The helical face of this DUF2383 domain-containing protein, from the Terrabacteria group, poses a mixed chemical problem. Glycines and an alanine leave shallow hollows among its aliphatic and methionine side chains, while lysines, arginines and acidic residues lie close by. A binder must cover the nonpolar surface while accommodating those charges.

The target sequence is: MVEEKELIKHIYKDSEMGSYTIEVLLKDLKDKDNKIKKYAQELLNQYQEFTKRSKEYLKCDELPKVGRLNKVGARIGINKEIEEDNSDSRIADMLIKGLSMGSIDMEKKIVDYKNVAGKDSLRLASDFQNFQKAAIEKLKEYL

The starting minibinder, of 64 residues, is: MDEEDIKKLVKALLKALKKSGIDEDDFKELENGVDNYDDDGDDGSDYNWFIFFAFLILKRLLKK

Structure prediction before any mutation:
């Protein structure tokens, strides 16, 4: 269904955006000894897994792109945050806020598509949201 | 918020970033991202992540 693919495209884009965000963060921290780096790598791996799972449902010409403005905004925003304060606590605060926004966006998509999307796509969306929620809870340990 | 309202907000945030002393090369990259909006594929792309990060950037620029 066209509507089912819109739900999957959202998960693909949001996981790709998450992957980009964490890659930028890890690049900024490469010479630092932050304890959060190990968990950030786990977050990256999980985002990449959701990108891979979402991609399985889409044709090559259906793969949405994360907008350049979102990516540039993330790079500059993360660079400024790390330049000012690269503590694990500030990094966790930033990530929790971003994941919380992403989780709310995902909830809205699940509600919007619950009556038109198939079981597999709704399960993928639920799994992704549960990942976001679990990441928020784990990140609180670094505050 | 409809699409026109979001576009107005994005432009207002870019103006605020420019006034707040963002690096000129960074601003040029942001402007290029806006100019390629309709060319980047899915027209349904949201600006939520830009908006999120724009406020983050502004907070740092205005506090200094």
């Amino acid at each position: 269904m066209v509507e089912e693919k819109e739900l999957i495209k959202h998960i693909y884009k949001d996981s790709e955006m998450g992957s980009y965000t964490i890659e930028v963060l890890l690049k900024d921290l490469k010479d630092k000894d932050n304890k959060i780096k190990k968990y950030a790598q786990e977050l990256l791996n999980q985002y990449q897994e959701f990108t891979k799972r979402s991609k399985e449902y889409l044709k090559c010409d259906e793969l949405p792109k994360v907008g350049r403005l979102n990516k540039v905004g993330a790079r500059i925003g993360i660079n400024k945050e790390i330049e000012e304060d690269n503590s694990d606590s500030r990094i966790a605060d930033m990530l929790i806020k971003g994941l919380s926004m992403g989780s709310i966006d995902m909830e809205k998509k699940i509600v919007d598509y619950k009556n038109v999307a198939g079981k597999d796509s709704l399960r993928l969306a639920s799994d992704f949201q549960n990942f976001q929620k679990a990441a928020i809870e784990k990140l609180k340990e670094y505050l | 918020m409809d699409e026109e309202d979001i576009k107005k907000l994005v432009k207002a945030l870019l103006k605020a970033l420019k006034k707040s002393g963002i690096d000129e090369d960074d601003f040029k990259e942001l402007e290029n991202g806006v100019d390629n909006y309709d060319d980047d594929g899915d027209d349904g792309s949201d600006y939520n992540w830009f908006i999120f990060f724009a406020f983050l950037i502004l907070k740092r620029l205005l506090k200094k």

All structures here are modeled, so every effect on binding is a prediction rather than a measurement.

## Round 1

I22T, V34L, D40E and F52Y come together. Binder V34 rests on target L69, and F52 on target K97, G98 and M101; I22 and D40 make only glancing contact. The predicted affinity trails far behind that of the starting design, which remains the running best. E40 pairs with target R68 and Y52 hydrogen-bonds to the target M94 backbone, but looser packing at L69 and G98 may outweigh these gains.

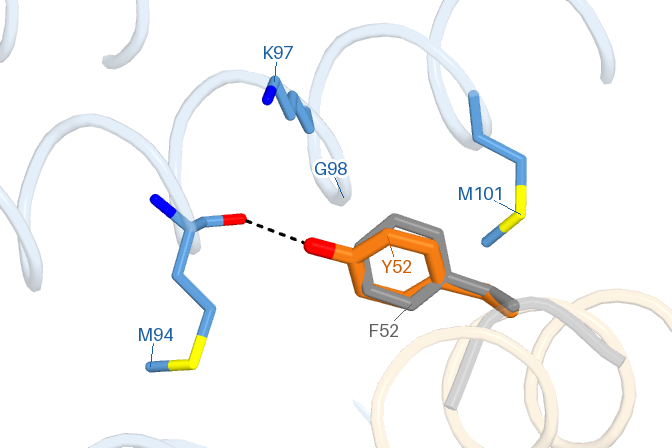
F52Y beside target M94, K97, G98 and M101, with the old side chain gray, the new orange and target residues blue. Dashes in these pictures mark polar contacts in a single prediction; the text follows the consensus of the predictions, so the two can differ.

## Round 2

F50Y, F52V and K59N alter helix 3, where F50 contacts target L69 and N70, F52 covers target K97, G98 and M101, and K59 lies near target R90. In this variant, the modeled bond is far weaker than in the running best. No reliable pose emerges, so contacts cannot explain the loss.

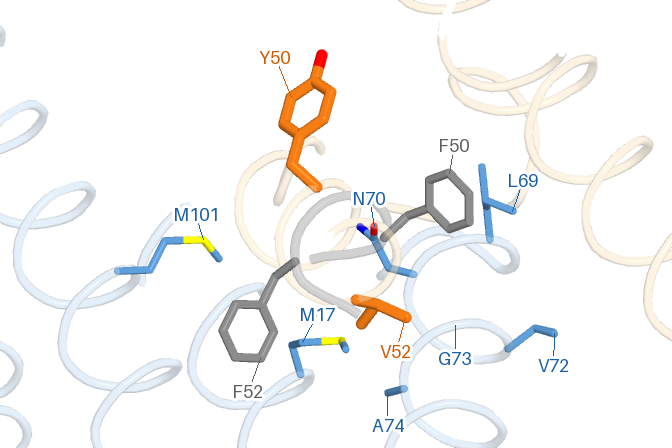
F50Y and F52V, laid onto the earlier design's pose, near target L69, N70 and M101.

## Round 3

G33A, N48E, F53W and L56I follow. Binder G33 grazes target R68 and L69; N48 touches target M101; F53 covers target G73, A74 and I78; and L56 meets target G77, E81 and M94. Carrying these mutations, the binder forms a stronger predicted interaction and becomes the running best.

W53 keeps the old contacts, adds target T21, G77 and M94, and hydrogen-bonds to target N70. An indole plausibly suits this glycine-lined hollow, being broad, flat and a hydrogen-bond donor. However, A33 also gains packing against target L69 and V72, and no mutation is tested alone.

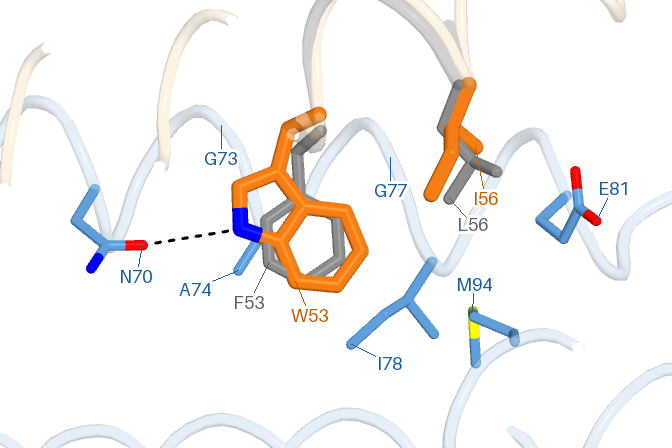
F53W and L56I with target N70, G73, G77, E81 and M94.

## Round 4

D42E and D43H change loop aspartates that form salt bridges with target K13 and K109, respectively. The pair is predicted to impair binding and is dropped. E42 lies against target H10 and K109, while H43 finds no lasting partner, suggesting that the lost charge pairs matter.

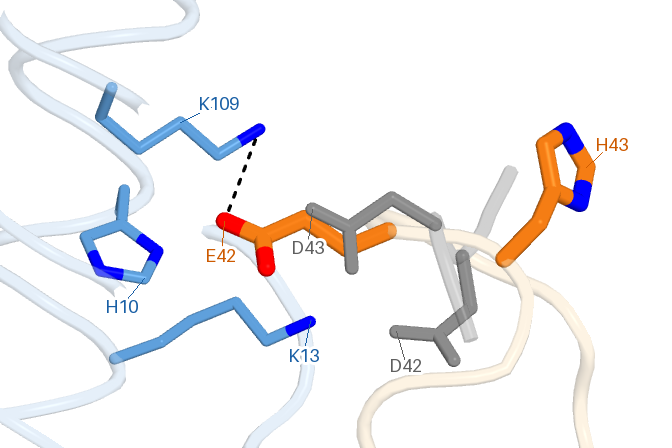
D42E and D43H with target H10, K13 and K109.

## Round 5

Y37A and F50L remove two aromatic rings that both lean on target L69. The computed affinity exceeds that of the running best, and both are carried forward. The smaller residues still reach L69, while binder E29, D39 and D40 gain contacts with target V72, K65 and R68. Less bulk may let helix 2 settle more favorably.

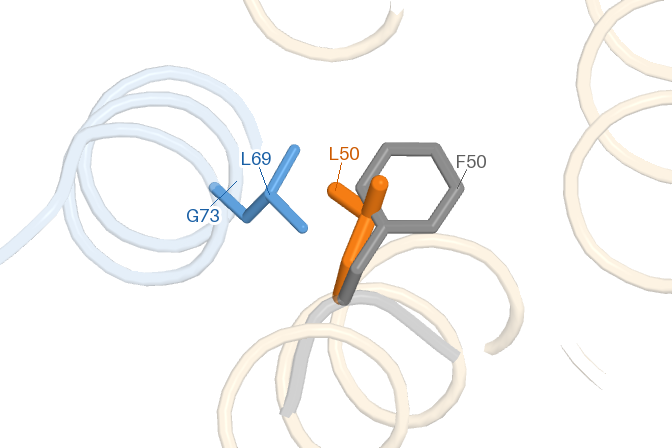
F50L with target L69 and G73.

## Round 6

E29D, N32H, D46Q and E48N exchange polar residues. Binder E29 engages target V72 and R75, N32 hydrogen-bonds to target R68, D46 contacts target K13 and L69, and E48 sits near target D105. The variant's predicted bond is far weaker, and it is discarded. D29 keeps the R75 salt bridge but loses V72, H32 scarcely reaches R68, and neutral Q46 gives up the K13 salt bridge. These losses may add up.

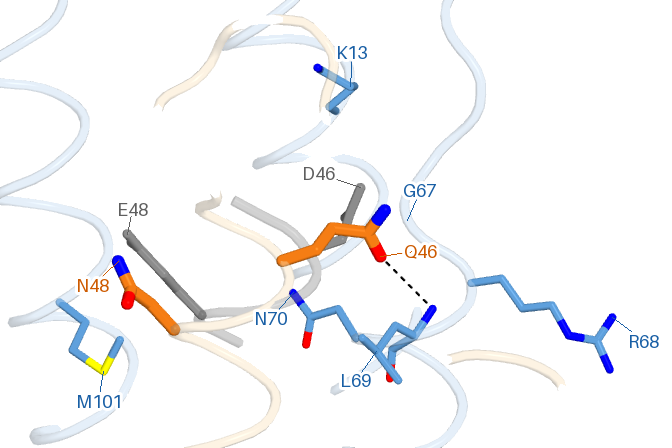
D46Q and E48N with target K13, G67, L69 and M101.

## Round 7

D40A and D42V remove two carboxylates. D40 pairs with target R68, and D42 hydrogen-bonds to the backbone of target R68 and L69. With both changes, the binder forms a weaker modeled interaction, so neither is kept. A40 loses steady contact and V42 retains only L69 packing, which apparently cannot replace the polar bonds.

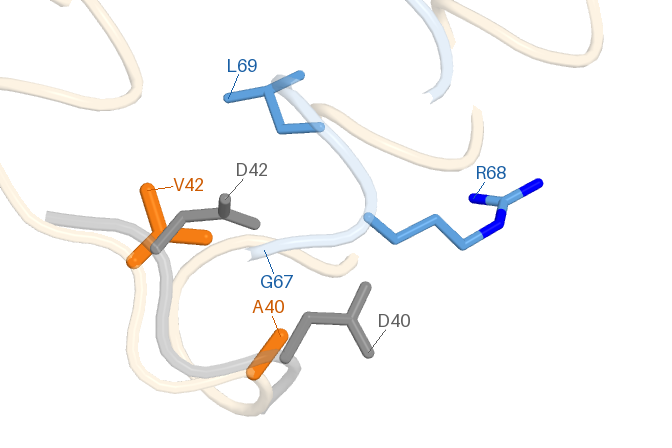
D42V and D40A with target G67, R68 and L69.

## Round 8

Y47I and I57N affect a tyrosine on target L69 and an isoleucine on target I76 and G77. They are expected to impair binding severely and are set aside. I47 hardly reaches L69, and N57 contacts target K80 instead. Both likely sacrifice nonpolar packing.

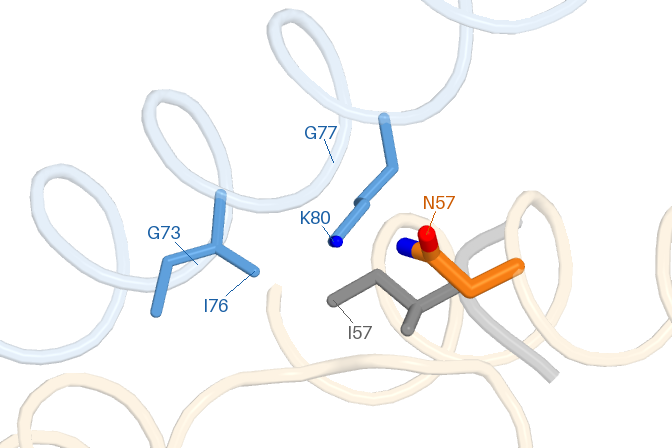
I57N with target G73, I76, G77 and K80.

## Round 9

L30M, V34I, G41Q and D46Y are combined. Binder L30 covers target V72 and I76, D46 engages target K13 and L69, and V34 and G41 merely brush the surface. Predicted affinity falls far short of the running best, which stands. The pose is too uncertain to show why.

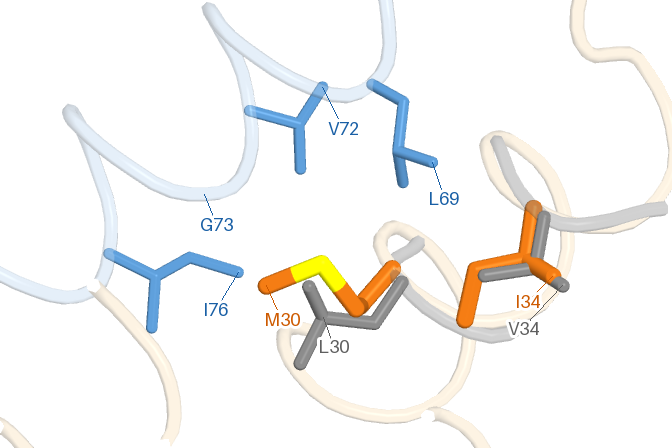
L30M and V34I with target L69, V72, G73 and I76.

## Round 10

A33I enlarges a residue against target R68 and V72, while E48G removes an acid near target D105. The computed bond is far weaker, and neither is retained. I33 adds target L69, but binder N32, A37 and D39 lose contacts. The branched side chain may displace helix 2, and glycine may destabilize helix 3.

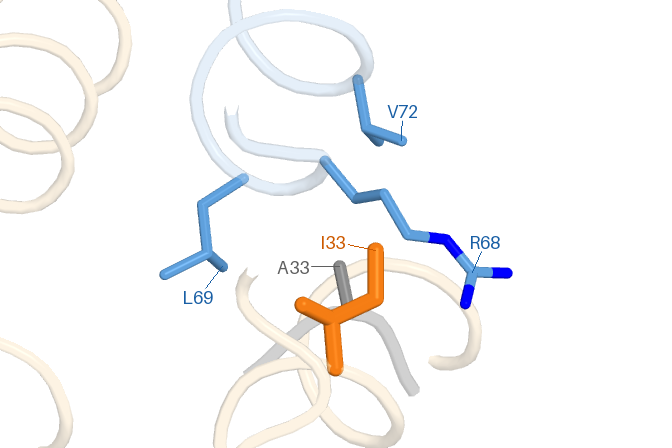
A33I with target R68, L69 and V72.

## Round 11

A37L and D43N replace an alanine on target L69 and an aspartate paired with target K13. Carrying them, the binder has a far weaker predicted interaction, leaving the running best unchanged. L37 only skims L69, and the salt bridges from binder positions 40 and 43 disappear. Crowding and lost charge are both plausible causes.

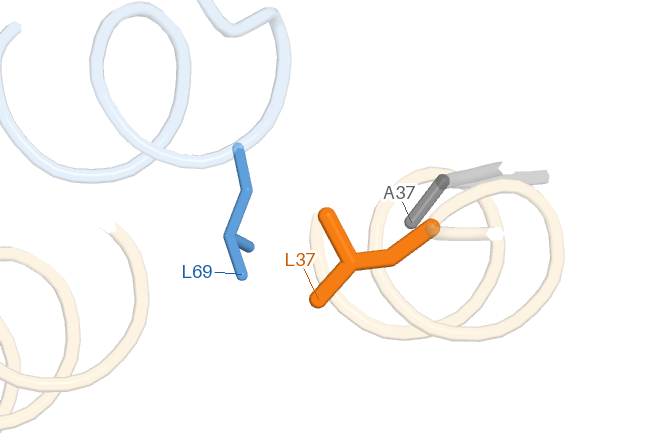
A37L with target L69.

## Round 12

E29L, D40E, D42W and I56K span both interface helices and their connecting loop. The three original acids engage target R75, R68 and nearby backbone, respectively; I56 touches target E81. The set is predicted to impair binding greatly and is dropped. K56 pairs with E81 but approaches positive target R90 and K97, and the acids' polar bonds vanish, probably outweighing the new pair.

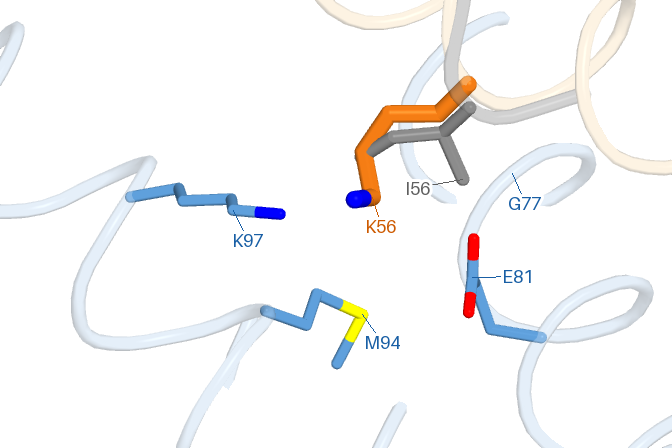
I56K with target G77, E81, M94 and K97.

## Round 13

E29W, D42T and I56N revisit residues touching target V72 and R75, the G67–L69 stretch, and E81, respectively. The modeled affinity lags far behind the running best, which stays. W29 covers target V72, G73 and I76, but binder L30 loses its packing, and T42 and N56 largely disengage. The indole may compete with L30 for the same surface.

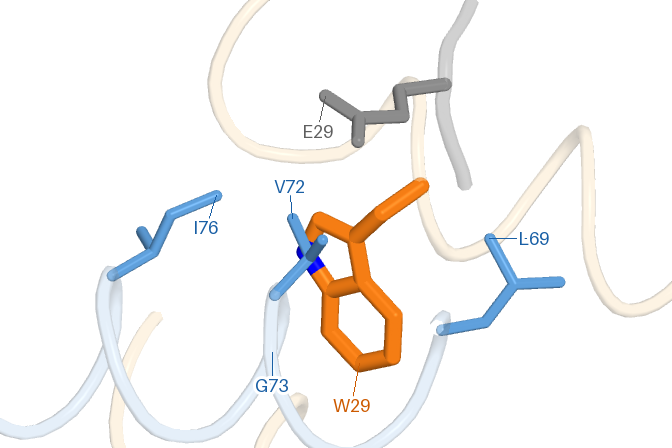
E29W, with the old binder laid onto the new pose, beside target V72, G73 and I76.

## Round 14

N32D, L50F and I56Y change residues that contact target R68, L69 and E81, respectively. The predicted bond is weaker in this variant, which is not kept. D32 only grazes R68, F50 still meets L69, and Y56 shifts to target M94. Helix 2 contacts also rearrange, perhaps in response to the added rings.

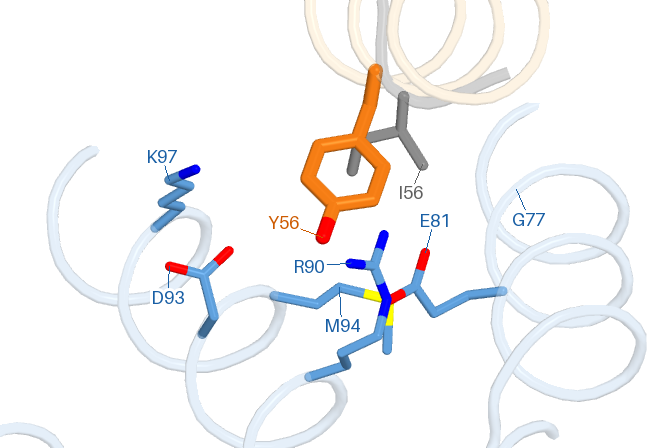
I56Y with target E81, R90, M94 and K97.

## Round 15

A37T, G41Y and W49S are introduced together. Binder A37 touches target L69, G41 brushes target K13 and K65, and W49 spans target N70, G98, M101 and G102. The resulting binder forms a far weaker computed interaction and is discarded. T37 keeps its contact, Y41 has no stable partner, and S49 scarcely reaches N70. Uncovering the glycine-rich patch is a likely contributor.

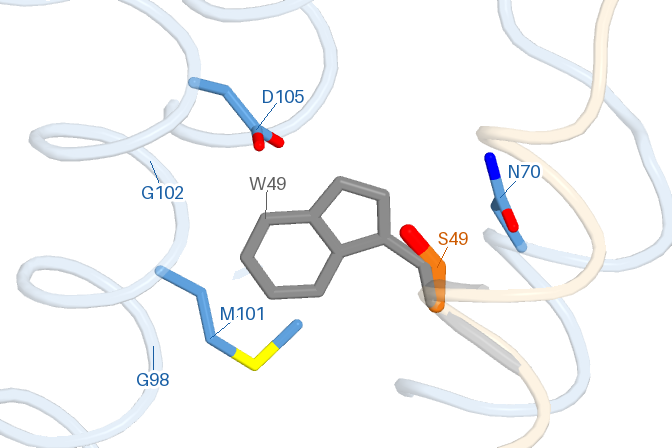
W49S with target N70, G98, M101, G102 and D105.

## Round 16

I6L, N32D and K63S each alter a different helix. Binder I6 has no steady target contact, N32 hydrogen-bonds to target R68, and K63 lies near target R90. Together they are predicted to improve binding and are kept. D32 forms a salt bridge and a backbone hydrogen bond with R68, while L6 and S63 make no lasting contact. Better charge matching may explain the gain, although D32 forms no such bridge in round 14.

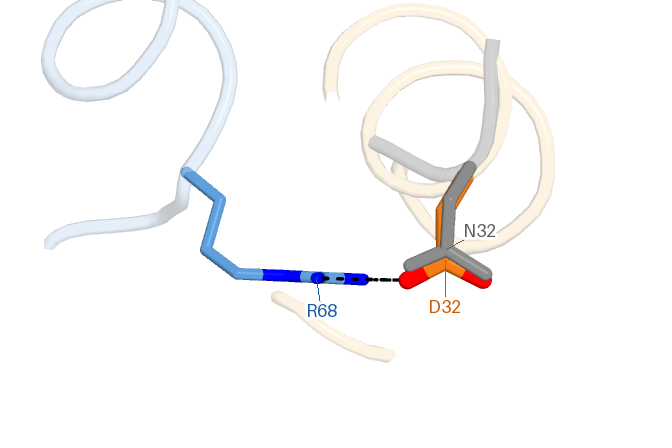
N32D with target R68.

## What the target asks of a binder

The round 16 design is the overall best, with predicted binding far better than at the start. It carries I6L, N32D, G33A, Y37A, N48E, F50L, F53W and L56I.

Its sequence is: MDEEDLKKLVKALLKALKKSGIDEDDFKELEDAVDNADDDGDDGSDYEWLIFWAFIILKRLLSK

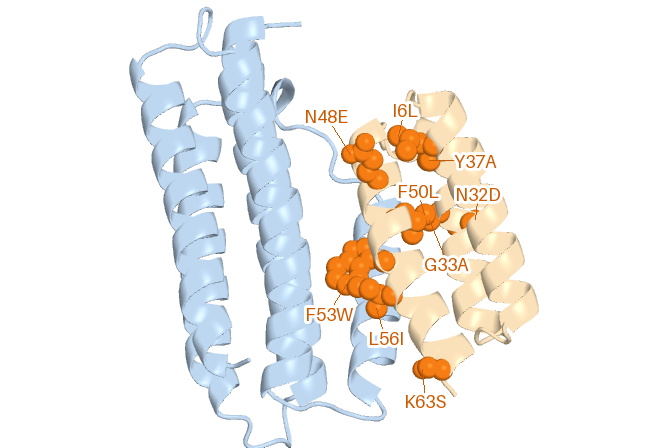
The final complex, with the target pale blue, the binder pale orange and side chains that differ from the start as orange spheres.

Because mutations always come in groups, preferences at single positions are inferences. The predictions favor broad aromatics over the target's glycines, supplied by binder W49, F52 and W53, with aliphatic L30, I56 and I57 alongside. Around target R68, L69 and V72, they favor modest bulk: alanine at binder positions 33 and 37, and leucine at 50.

At the rim, the predictions favor acids at binder positions 29, 32, 40, 43 and 46, facing target R75, R68 and K13, and an aspartate at 42 to hydrogen-bond to the target backbone. They disfavor stripping these acids, enlarging the two alanines, shrinking the central aromatics, or placing polar side chains at binder positions 56 and 57.